Reshaping a minibinder for a Rhizophagus clarus protein

The starting design is a 79-residue minibinder that lays two helices and a long connecting loop against a largely helical stretch of a kinase-like domain-containing protein from Rhizophagus clarus. All structures and binding effects here come from computation rather than experiment.

Target sequence: MNSLAICYYWGKGTVKNLGKAFQWYQKAAENNYVDAMFILGVCYYLGNGTEKNLEKAVYWYQRAAEKNHINAMSILANCYENGEGIEKNLEKAFHWYQRAAEKDNKKAMNGLTKCYYNGEETEKDLEKAFYWHQKAAENGSVSSMQSLASLYHNGEGIEKDLEKAFNWYQKAAE

Starting binder: RRERIRALRERREELLLEFFRLFYAKLFDPDEIDPDDPDADPSAFGPNPNRDPDEKDEALDEIKDTITDLMIEEREAAQ

In silico complex, binder last:
């Protein structure tokens, strides 16, 4: 089957094709294909090929996250943090951010940084906030590079260092 | 703000369709499955025998990461 035929059947911009894609994702997720669980959750979140349903989206994100799907962990943590499709729960948000961050997920690193900086569900710890900002910046997060520069500029959680602040601002601009 | 959210949603829909195209080829023998058959059941067929389903796929990984980033950014923009 060539890529044109696949695009025609599954994705070339028609509602029927979107509905067929959803049906296949649903069957694949029910058969424990983890990427399909994640994408099915996204389909429910967006209303793509199905009626939008945030609770079902979170259900499938959770199924995928429990099977170590890194993207699902990050989105699930975000859902708990904001109470989207599930009751807000900062303790569970922290748990899933931590697991995803340990697998080098940049968005989860930013989530952990907020938790340590604000003292949400853990003691406020500016040194740990700095650590996770640094890890995210090292993984290419421009927003974390800017935040690191600000921390060095103001001496928050680390000794003030205007040369390092300037260097990180410069790198964020590249 | 409203135009930015609409653009993000349109981009994510395009990524979901591209993901499906690549995902389908990874899961099924294309000669054995008719994707338009309403009775077709993925569990009736094994992974594509010419493909390793556990093999890293950089295109699929990039699409998943981009979808994740855009969904989180849309939430932040809507606040």
């Amino acid at each position: 089957m060539n890529s044109l035929a696949i695009c025609y059947y599954w994705g070339k911009g028609t509602v029927k094709n979107l509905g067929k894609a959803f049906q296949w994702y649903q069957k694949a997720a029910e058969n424990n294909y983890v990427d399909a669980m994640f994408i099915l959750g996204v389909c429910y979140y967006l209303g793509n090929g199905t009626e939008k349903n945030l609770e079902k989206a979170v259900y499938w994100y959770q199924r995928a996250a429990e099977k170590n799907h890194i993207n699902a962990m990050s989105i699930l943590a975000n859902c708990y943090e904001n109470g989207e499709g599930i009751e807000k729960n900062l303790e569970k948000a922290f748990h899933w951010y931590q697991r995803a961050a340990e697998k080098d997920n940049k968005k989860a690193m930013n989530g952990l940084t907020k938790c340590y900086y604000n003292g949400e569900e853990t003691e406020k710890d500016l040194e740990k906030a700095f650590y996770w900002h640094q890890k995210a910046a090292e993984n290419g997060s421009v927003s974390s590079m800017q935040s690191l520069a600000s921390l060095y500029h103001n001496g928050e959680g680390i000794e003030k260092d205007l040369e390092k602040a300037f260097n990180w601002y410069q790198k964020a601009a590249e | 703000r409203r135009e930015r959210i609409r653009a993000l949603r349109e981009r994510r829909e395009e990524l979901l369709l591209e993901f499906f195209r690549l995902f389908y080829a990874k899961l099924f023998d294309p000669d054995e499955i008719d994707p338009d058959d309403p009775d077709a059941d993925p569990s009736a067929f094994g992974p594509n025998p010419n493909r390793d389903p556990d093999e890293k796929d950089e295109a699929l990984d990039e699409i998943k990461d981009t979808i994740t980033d855009l969904m989180i950014e849309e939430r932040e923009a809507a606040q």

The binder's first helix sets Phe19, Phe20 and Phe23 around the target's Tyr25. Its loop drapes over the target's Trp24 and Lys27, and its second helix runs past the target's Phe38, Asn71 and Lys107. Each variant is compared with the baseline, the best design so far.

Changing alanine 40 to aspartate, proline 42 to phenylalanine, glutamate 74 to methionine and glutamate 76 to lysine weakens predicted binding. In the baseline, both loop residues touch the target's Trp24 and Lys27, while on the second helix Glu76 pairs with the target's Lys114 and Glu74 has no steady partner. Reversing the charge at 76 could hurt, but the variant cannot be placed reliably and no single change can be blamed.

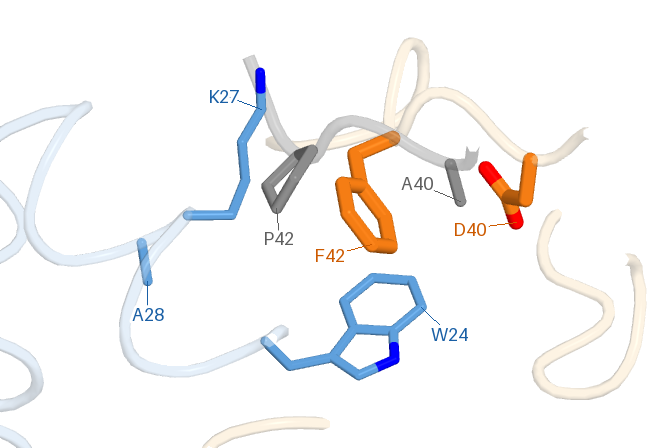
Proline 42 to phenylalanine and alanine 40 to aspartate beside the target's Trp24, Lys27 and Ala28, with old side chains gray, new ones orange and target residues blue. Throughout, dashed lines are the polar contacts of just the one model drawn; the text follows the consensus of the predictions, so the two can differ.

Leucine 17 to aspartate, leucine 27 to alanine, proline 35 to isoleucine and threonine 68 to isoleucine together seem to help predicted binding. On the first helix, Asp17 lets go of the target's Leu18, and Ala27 adds a backbone hydrogen bond to its contact with the target's Tyr33. In the loop, Ile35 keeps the target's Trp10 but loses a backbone bond to Trp24. On the second helix, Ile68 trades threonine's hydrogen bond to the target's Asn71 for broader packing against Phe38, Asn71, Ile75 and Lys107. A greasier side chain plausibly suits that patch, though the binder also shifts and the credit is shared. All four changes enter the baseline.

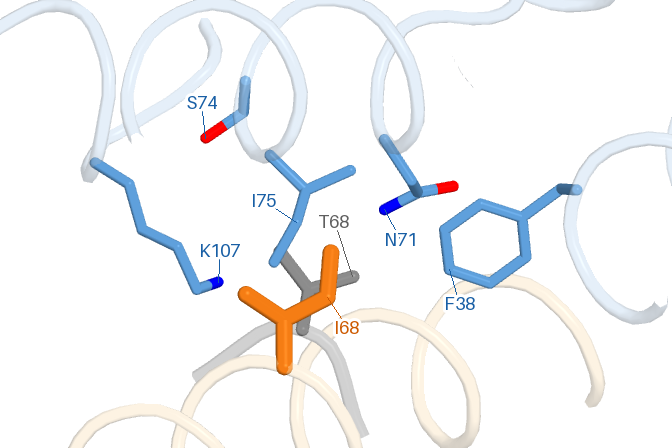
Threonine 68 to isoleucine among the target's Phe38, Asn71, Ser74, Ile75 and Lys107.

Once proline 42 becomes leucine, the design is a weaker binder in the prediction. This loop position still touches the target's Trp24 and Lys27 but no longer Gln23. Proline's compact ring may both fit against the tryptophan and stiffen the loop.

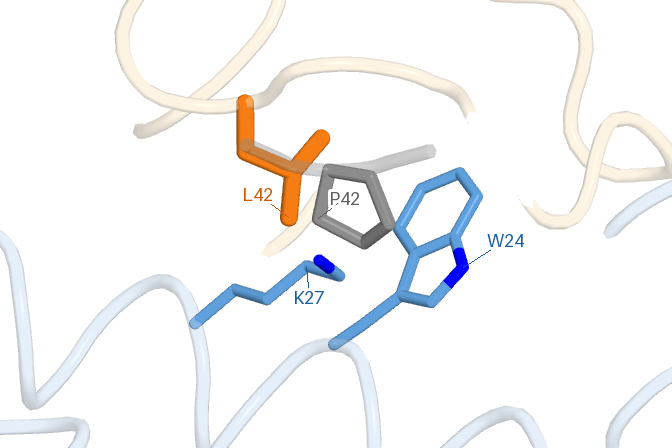
Proline 42 to leucine near the target's Trp24 and Lys27, with the old binder laid onto the new pose.

Serine 43 to aspartate renders the binder neither more nor less potent in the model. Both loop side chains only graze the target's Lys27, so the added negative charge finds no salt bridge. Serine stays.

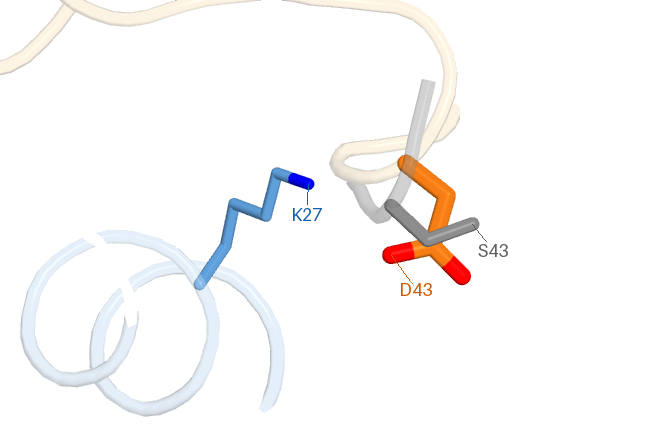
Serine 43 to aspartate near the target's Lys27.

Arginine 21 to glutamine with proline 47 to leucine greatly weakens predicted binding. Position 21, on the first helix, has no steady partner before or after. In the loop, Pro47 rests against the target's Asn31 and Tyr33, whereas Leu47 meets Lys27 and Ala28. The binder shifts and loses its backbone bond from Ala40 to the target's Lys20. A rearranged loop is a likely cause, although neither change is tried alone.

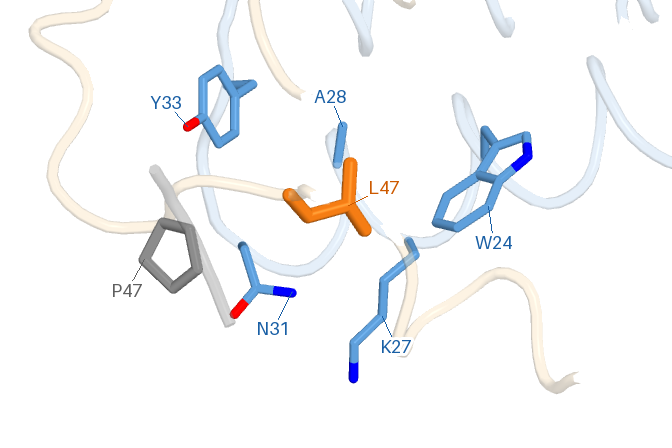
Proline 47 to leucine with the target's Trp24, Lys27, Ala28, Asn31 and Tyr33.

Arginine 12 to histidine seems binding-neutral in the model. Either side chain leans from the first helix onto the target's Leu46, suggesting that this contact does not need arginine's charge. The baseline keeps arginine.

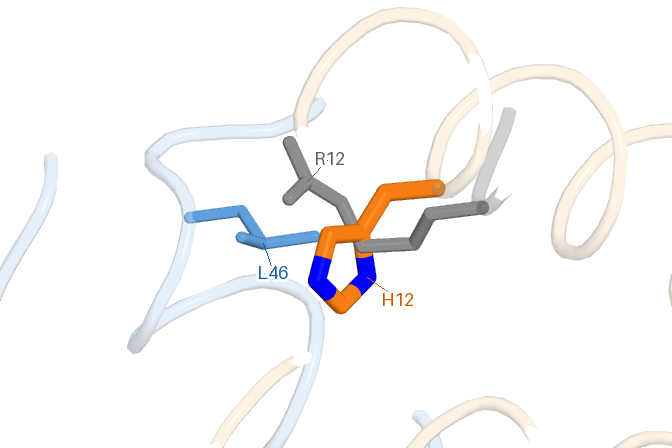
Arginine 12 to histidine beside the target's Leu46.

With phenylalanine 23 changed to leucine and alanine 40 to valine, the design is predicted to bind far more weakly. Phe23 normally reaches from the first helix to the target's Tyr25, Ala28, Tyr33 and Ala36, while Ala40's backbone bonds to the target's Lys20. The variant has no dependable docking arrangement. Leucine may underfill the ring's space, or branched valine may strain the loop.

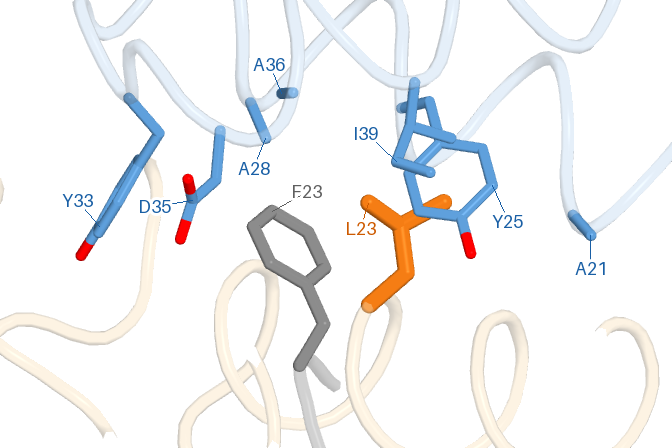
Phenylalanine 23 to leucine, laid onto the earlier pose, among the target's Ala21, Tyr25, Ala28, Tyr33, Asp35, Ala36 and Ile39.

Phenylalanine 19 to leucine renders the binder less potent in the prediction. This first-helix position keeps the target's Ile39 but loses Tyr25, and the binder shifts, taking its Phe20 off the target's Trp24. Spanning Ile39 and Tyr25 appears to take the larger ring.

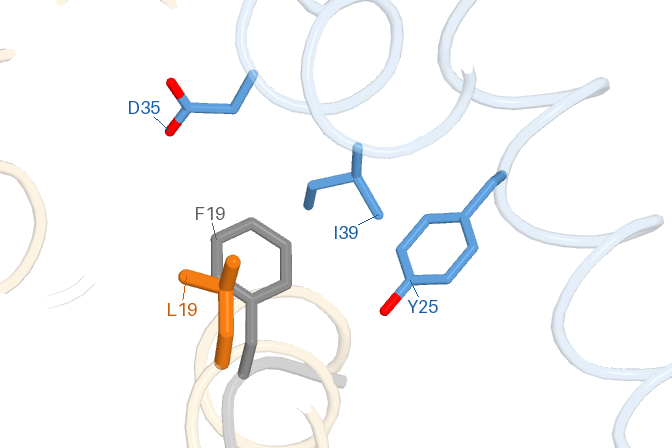
Phenylalanine 19 to leucine near the target's Tyr25, Asp35 and Ile39.

Changing phenylalanine 28 to leucine and aspartate 39 to tryptophan, both in the loop, weakens computed binding. Phe28 covers the target's Trp24, Lys27 and Ala28, but leucine reaches only Trp24. Asp39 brushes the target's Lys20, while tryptophan finds no steady partner. The binder's Phe20 and Phe45 also leave Trp24, so the pair may loosen the whole cluster around it.

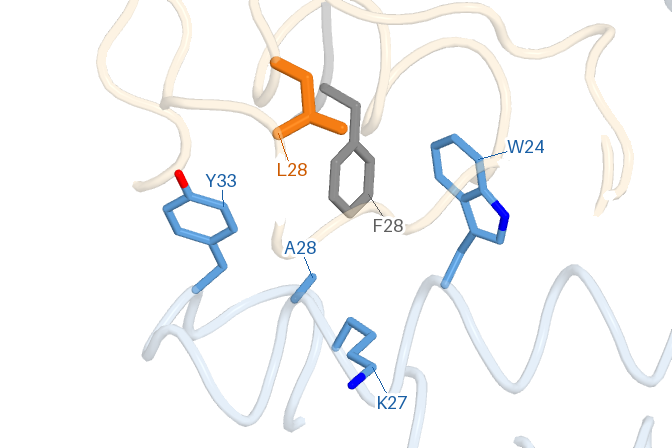
Phenylalanine 28 to leucine with the target's Trp24, Lys27, Ala28 and Tyr33.

Proline 42 to leucine combined with aspartate 65 to methionine seems to hurt predicted binding severely. The model cannot settle on a placement. Leucine alone was already costly, and methionine removes the second-helix carboxylate that bonds to the target's Asn71 and pairs with Lys107, which probably deepens the loss.

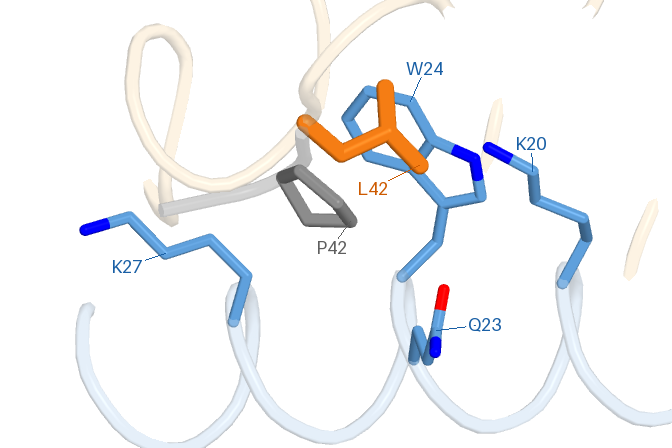
Proline 42 to leucine, laid onto the earlier pose, near the target's Lys20, Gln23, Trp24 and Lys27.

Once proline 42 becomes glutamate, the design is a weaker predicted binder. Despite the lysines nearby, glutamate holds none of proline's contacts with the target's Gln23, Trp24 and Lys27, and the binder's Ala40 loses its bond to Lys20. As with leucine, the loop appears to miss proline's shape and stiffness.

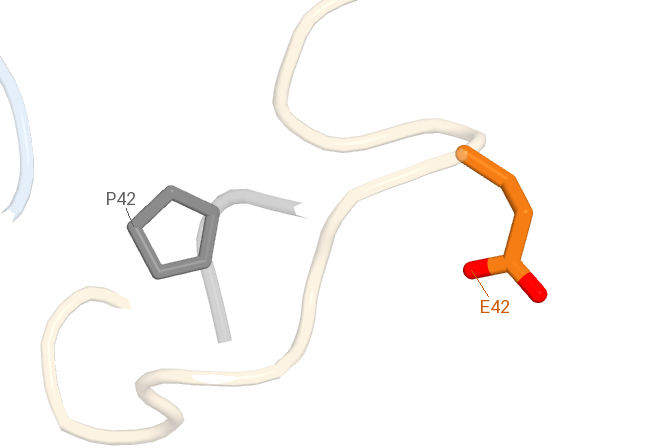
Proline 42 to glutamate, with the old binder laid onto the new pose and no target residue close enough to draw.

Leucine 16 to isoleucine renders the binder less potent in the model. From the first helix, leucine only skims the target's Tyr25, Val42, Leu46 and Asn48. Isoleucine packs against Val42 and gains a backbone bond to Tyr25, though the binder's Phe23 loses Tyr25. The contacts do not clearly explain the decline.

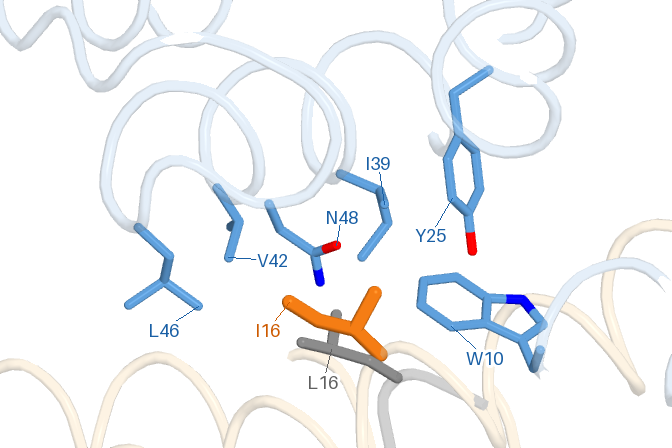
Leucine 16 to isoleucine among the target's Trp10, Tyr25, Ile39, Val42, Leu46 and Asn48.

Phenylalanine 20 to valine sharply weakens predicted binding. The ring extends from the first helix to the target's Trp10, Ala21, Trp24 and Tyr25. Valine keeps only Tyr25, and the binder's neighboring Phe19 loses that residue. Valine is probably too short to fill this aromatic hollow.

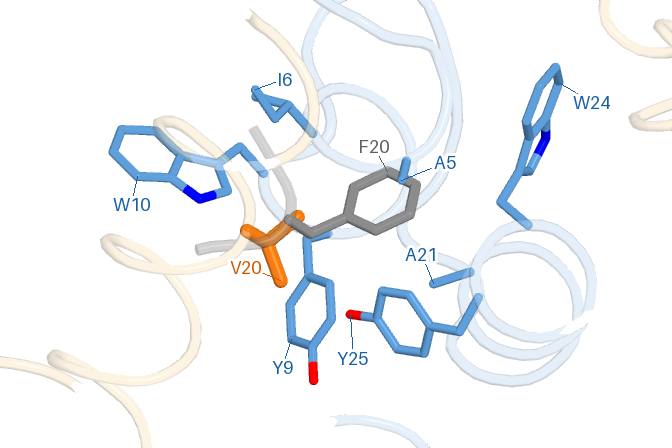
Phenylalanine 20 to valine with the target's Ala5, Ile6, Tyr9, Trp10, Ala21, Trp24 and Tyr25.

Tyrosine 24 to methionine with phenylalanine 28 to tyrosine seems to help computed binding. On the binder's first helix, Tyr24 had no steady partner, whereas flexible, nonpolar methionine reaches the target's Trp10 and Trp24. In the loop, Tyr28 stays on the target's Trp24 but gives up Lys27 and Ala28. The new methionine packing may explain the gain, but it is not isolated. Both changes join the baseline.

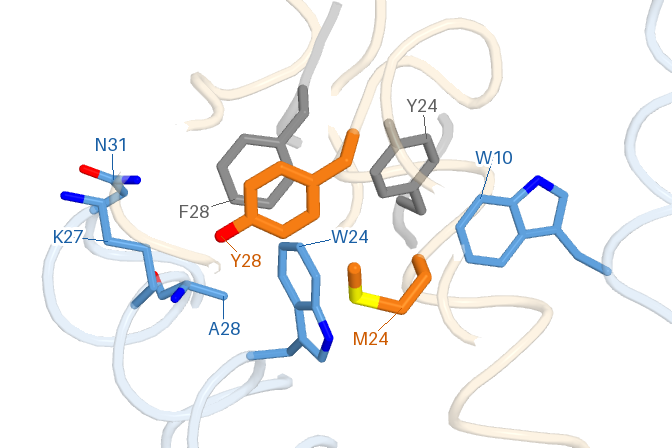
Phenylalanine 28 to tyrosine and tyrosine 24 to methionine near the target's Trp10, Trp24, Lys27, Ala28 and Asn31.

With phenylalanine 20 changed to tyrosine, aspartate 34 to leucine, alanine 40 to isoleucine and arginine 51 to asparagine, the design becomes a much weaker predicted binder. No trustworthy placement emerges. The binder's Asp34 and Arg51, both in the loop, had no steady partners, so suspicion falls on burying a hydroxyl among the target's Val15, Ala21, Trp24 and Tyr25, or on crowding the loop where Ala40 bonds to the target's Lys20.

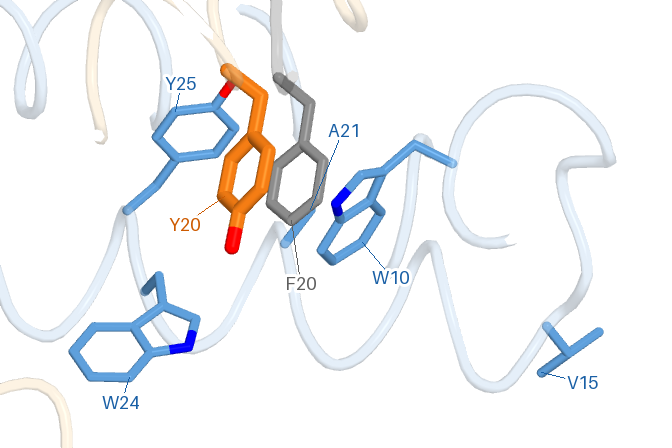
Phenylalanine 20 to tyrosine among the target's Trp10, Val15, Ala21, Trp24 and Tyr25.

Lysine 64 to alanine renders the binder more potent in the prediction. This second-helix lysine has a salt bridge to the target's Asp35, a hydrogen bond to Asn71 and contacts with Phe38 and His69. Alanine simply rests against Phe38 and Asn71. Meanwhile, the binder's Lys26 takes over Asp35, and its Tyr28 bonds to the backbone of the target's Trp24. Removing a long side chain may let the surfaces settle while another lysine supplies the charge. Alanine is carried forward.

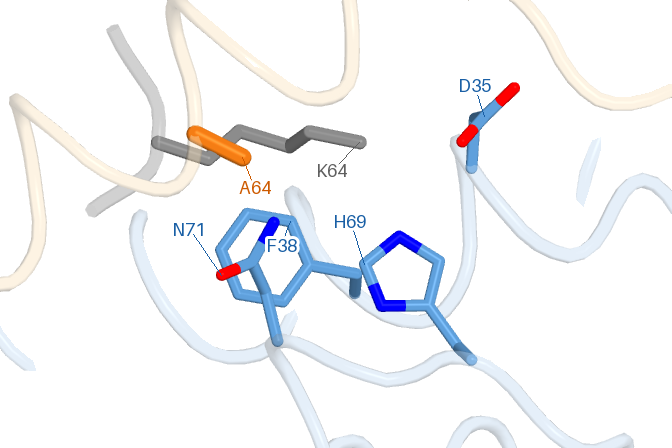
Lysine 64 to alanine near the target's Asp35, Phe38, His69 and Asn71.

Alanine 25 to glutamate, aspartate 39 to glutamate, proline 53 to tryptophan and isoleucine 72 to methionine together weaken predicted binding. Position 25 on the first helix stays uninvolved, loop position 39 still grazes the target's Lys20, and Met72 on the second helix sits more firmly against the target's Asn78 and Lys107. In the loop, Trp53 keeps the target's Tyr33 but loses proline's backbone bond to Val34. The newly gained bonds from the binder's Lys26 and Tyr28 also vanish, and these losses may outweigh the added packing.

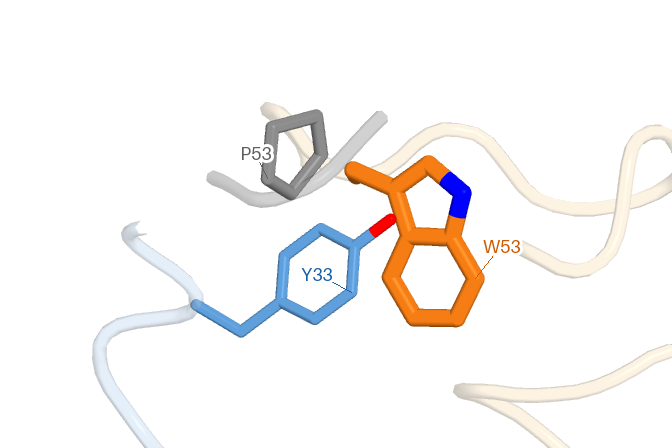
Proline 53 to tryptophan beside the target's Tyr33, with the old binder laid onto the new pose.

Alanine 64 to proline seems to hurt modelled binding. Proline still touches the target's Phe38 and Asn71, but the binder's Pro53, Asp54 and Leu60 lose their links to the target's Val34, Lys67 and Asp35, respectively. Proline lacks the backbone hydrogen a helix needs, so it may distort the second helix and the loop leading into it.

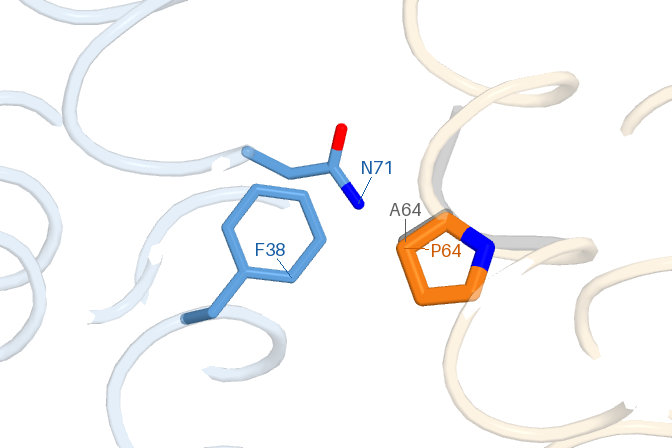
Alanine 64 to proline beside the target's Phe38 and Asn71.

The best design overall carries Asp17, Met24, Ala27, Tyr28, Ile35, Ala64 and Ile68. It is predicted to bind far better than the start, with a confidently modelled interface.

Final binder: RRERIRALRERREELLDEFFRLFMAKAYDPDEIDIDDPDADPSAFGPNPNRDPDEKDEALDEIADTIIDLMIEEREAAQ

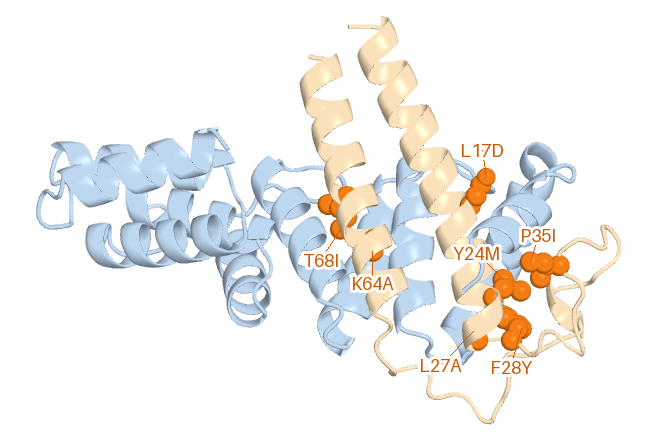
The final complex, with the target pale blue, the binder pale orange and side chains that differ from the start as orange spheres.

The predictions favor a nonpolar, aromatic face around the target's Trp24 and Tyr25. Phenylalanines at binder positions 19 and 20 have the clearest support, and Phe23, Met24 and Tyr28 complete the cluster, though each is changed only in combination. In the loop, the predictions favor proline at 42 and, less certainly, prolines at 47 and 53 and a small residue at 40. On the second helix they favor alanine at 64 and, tentatively, isoleucine at 68 against the target's Phe38 and Ile75, with the binder's Asp65 facing Lys107 and its Lys26 reaching Asp35 from the first helix. They argue against shrinking the central rings, replacing the loop prolines, or putting isoleucine at 16 or proline at 64.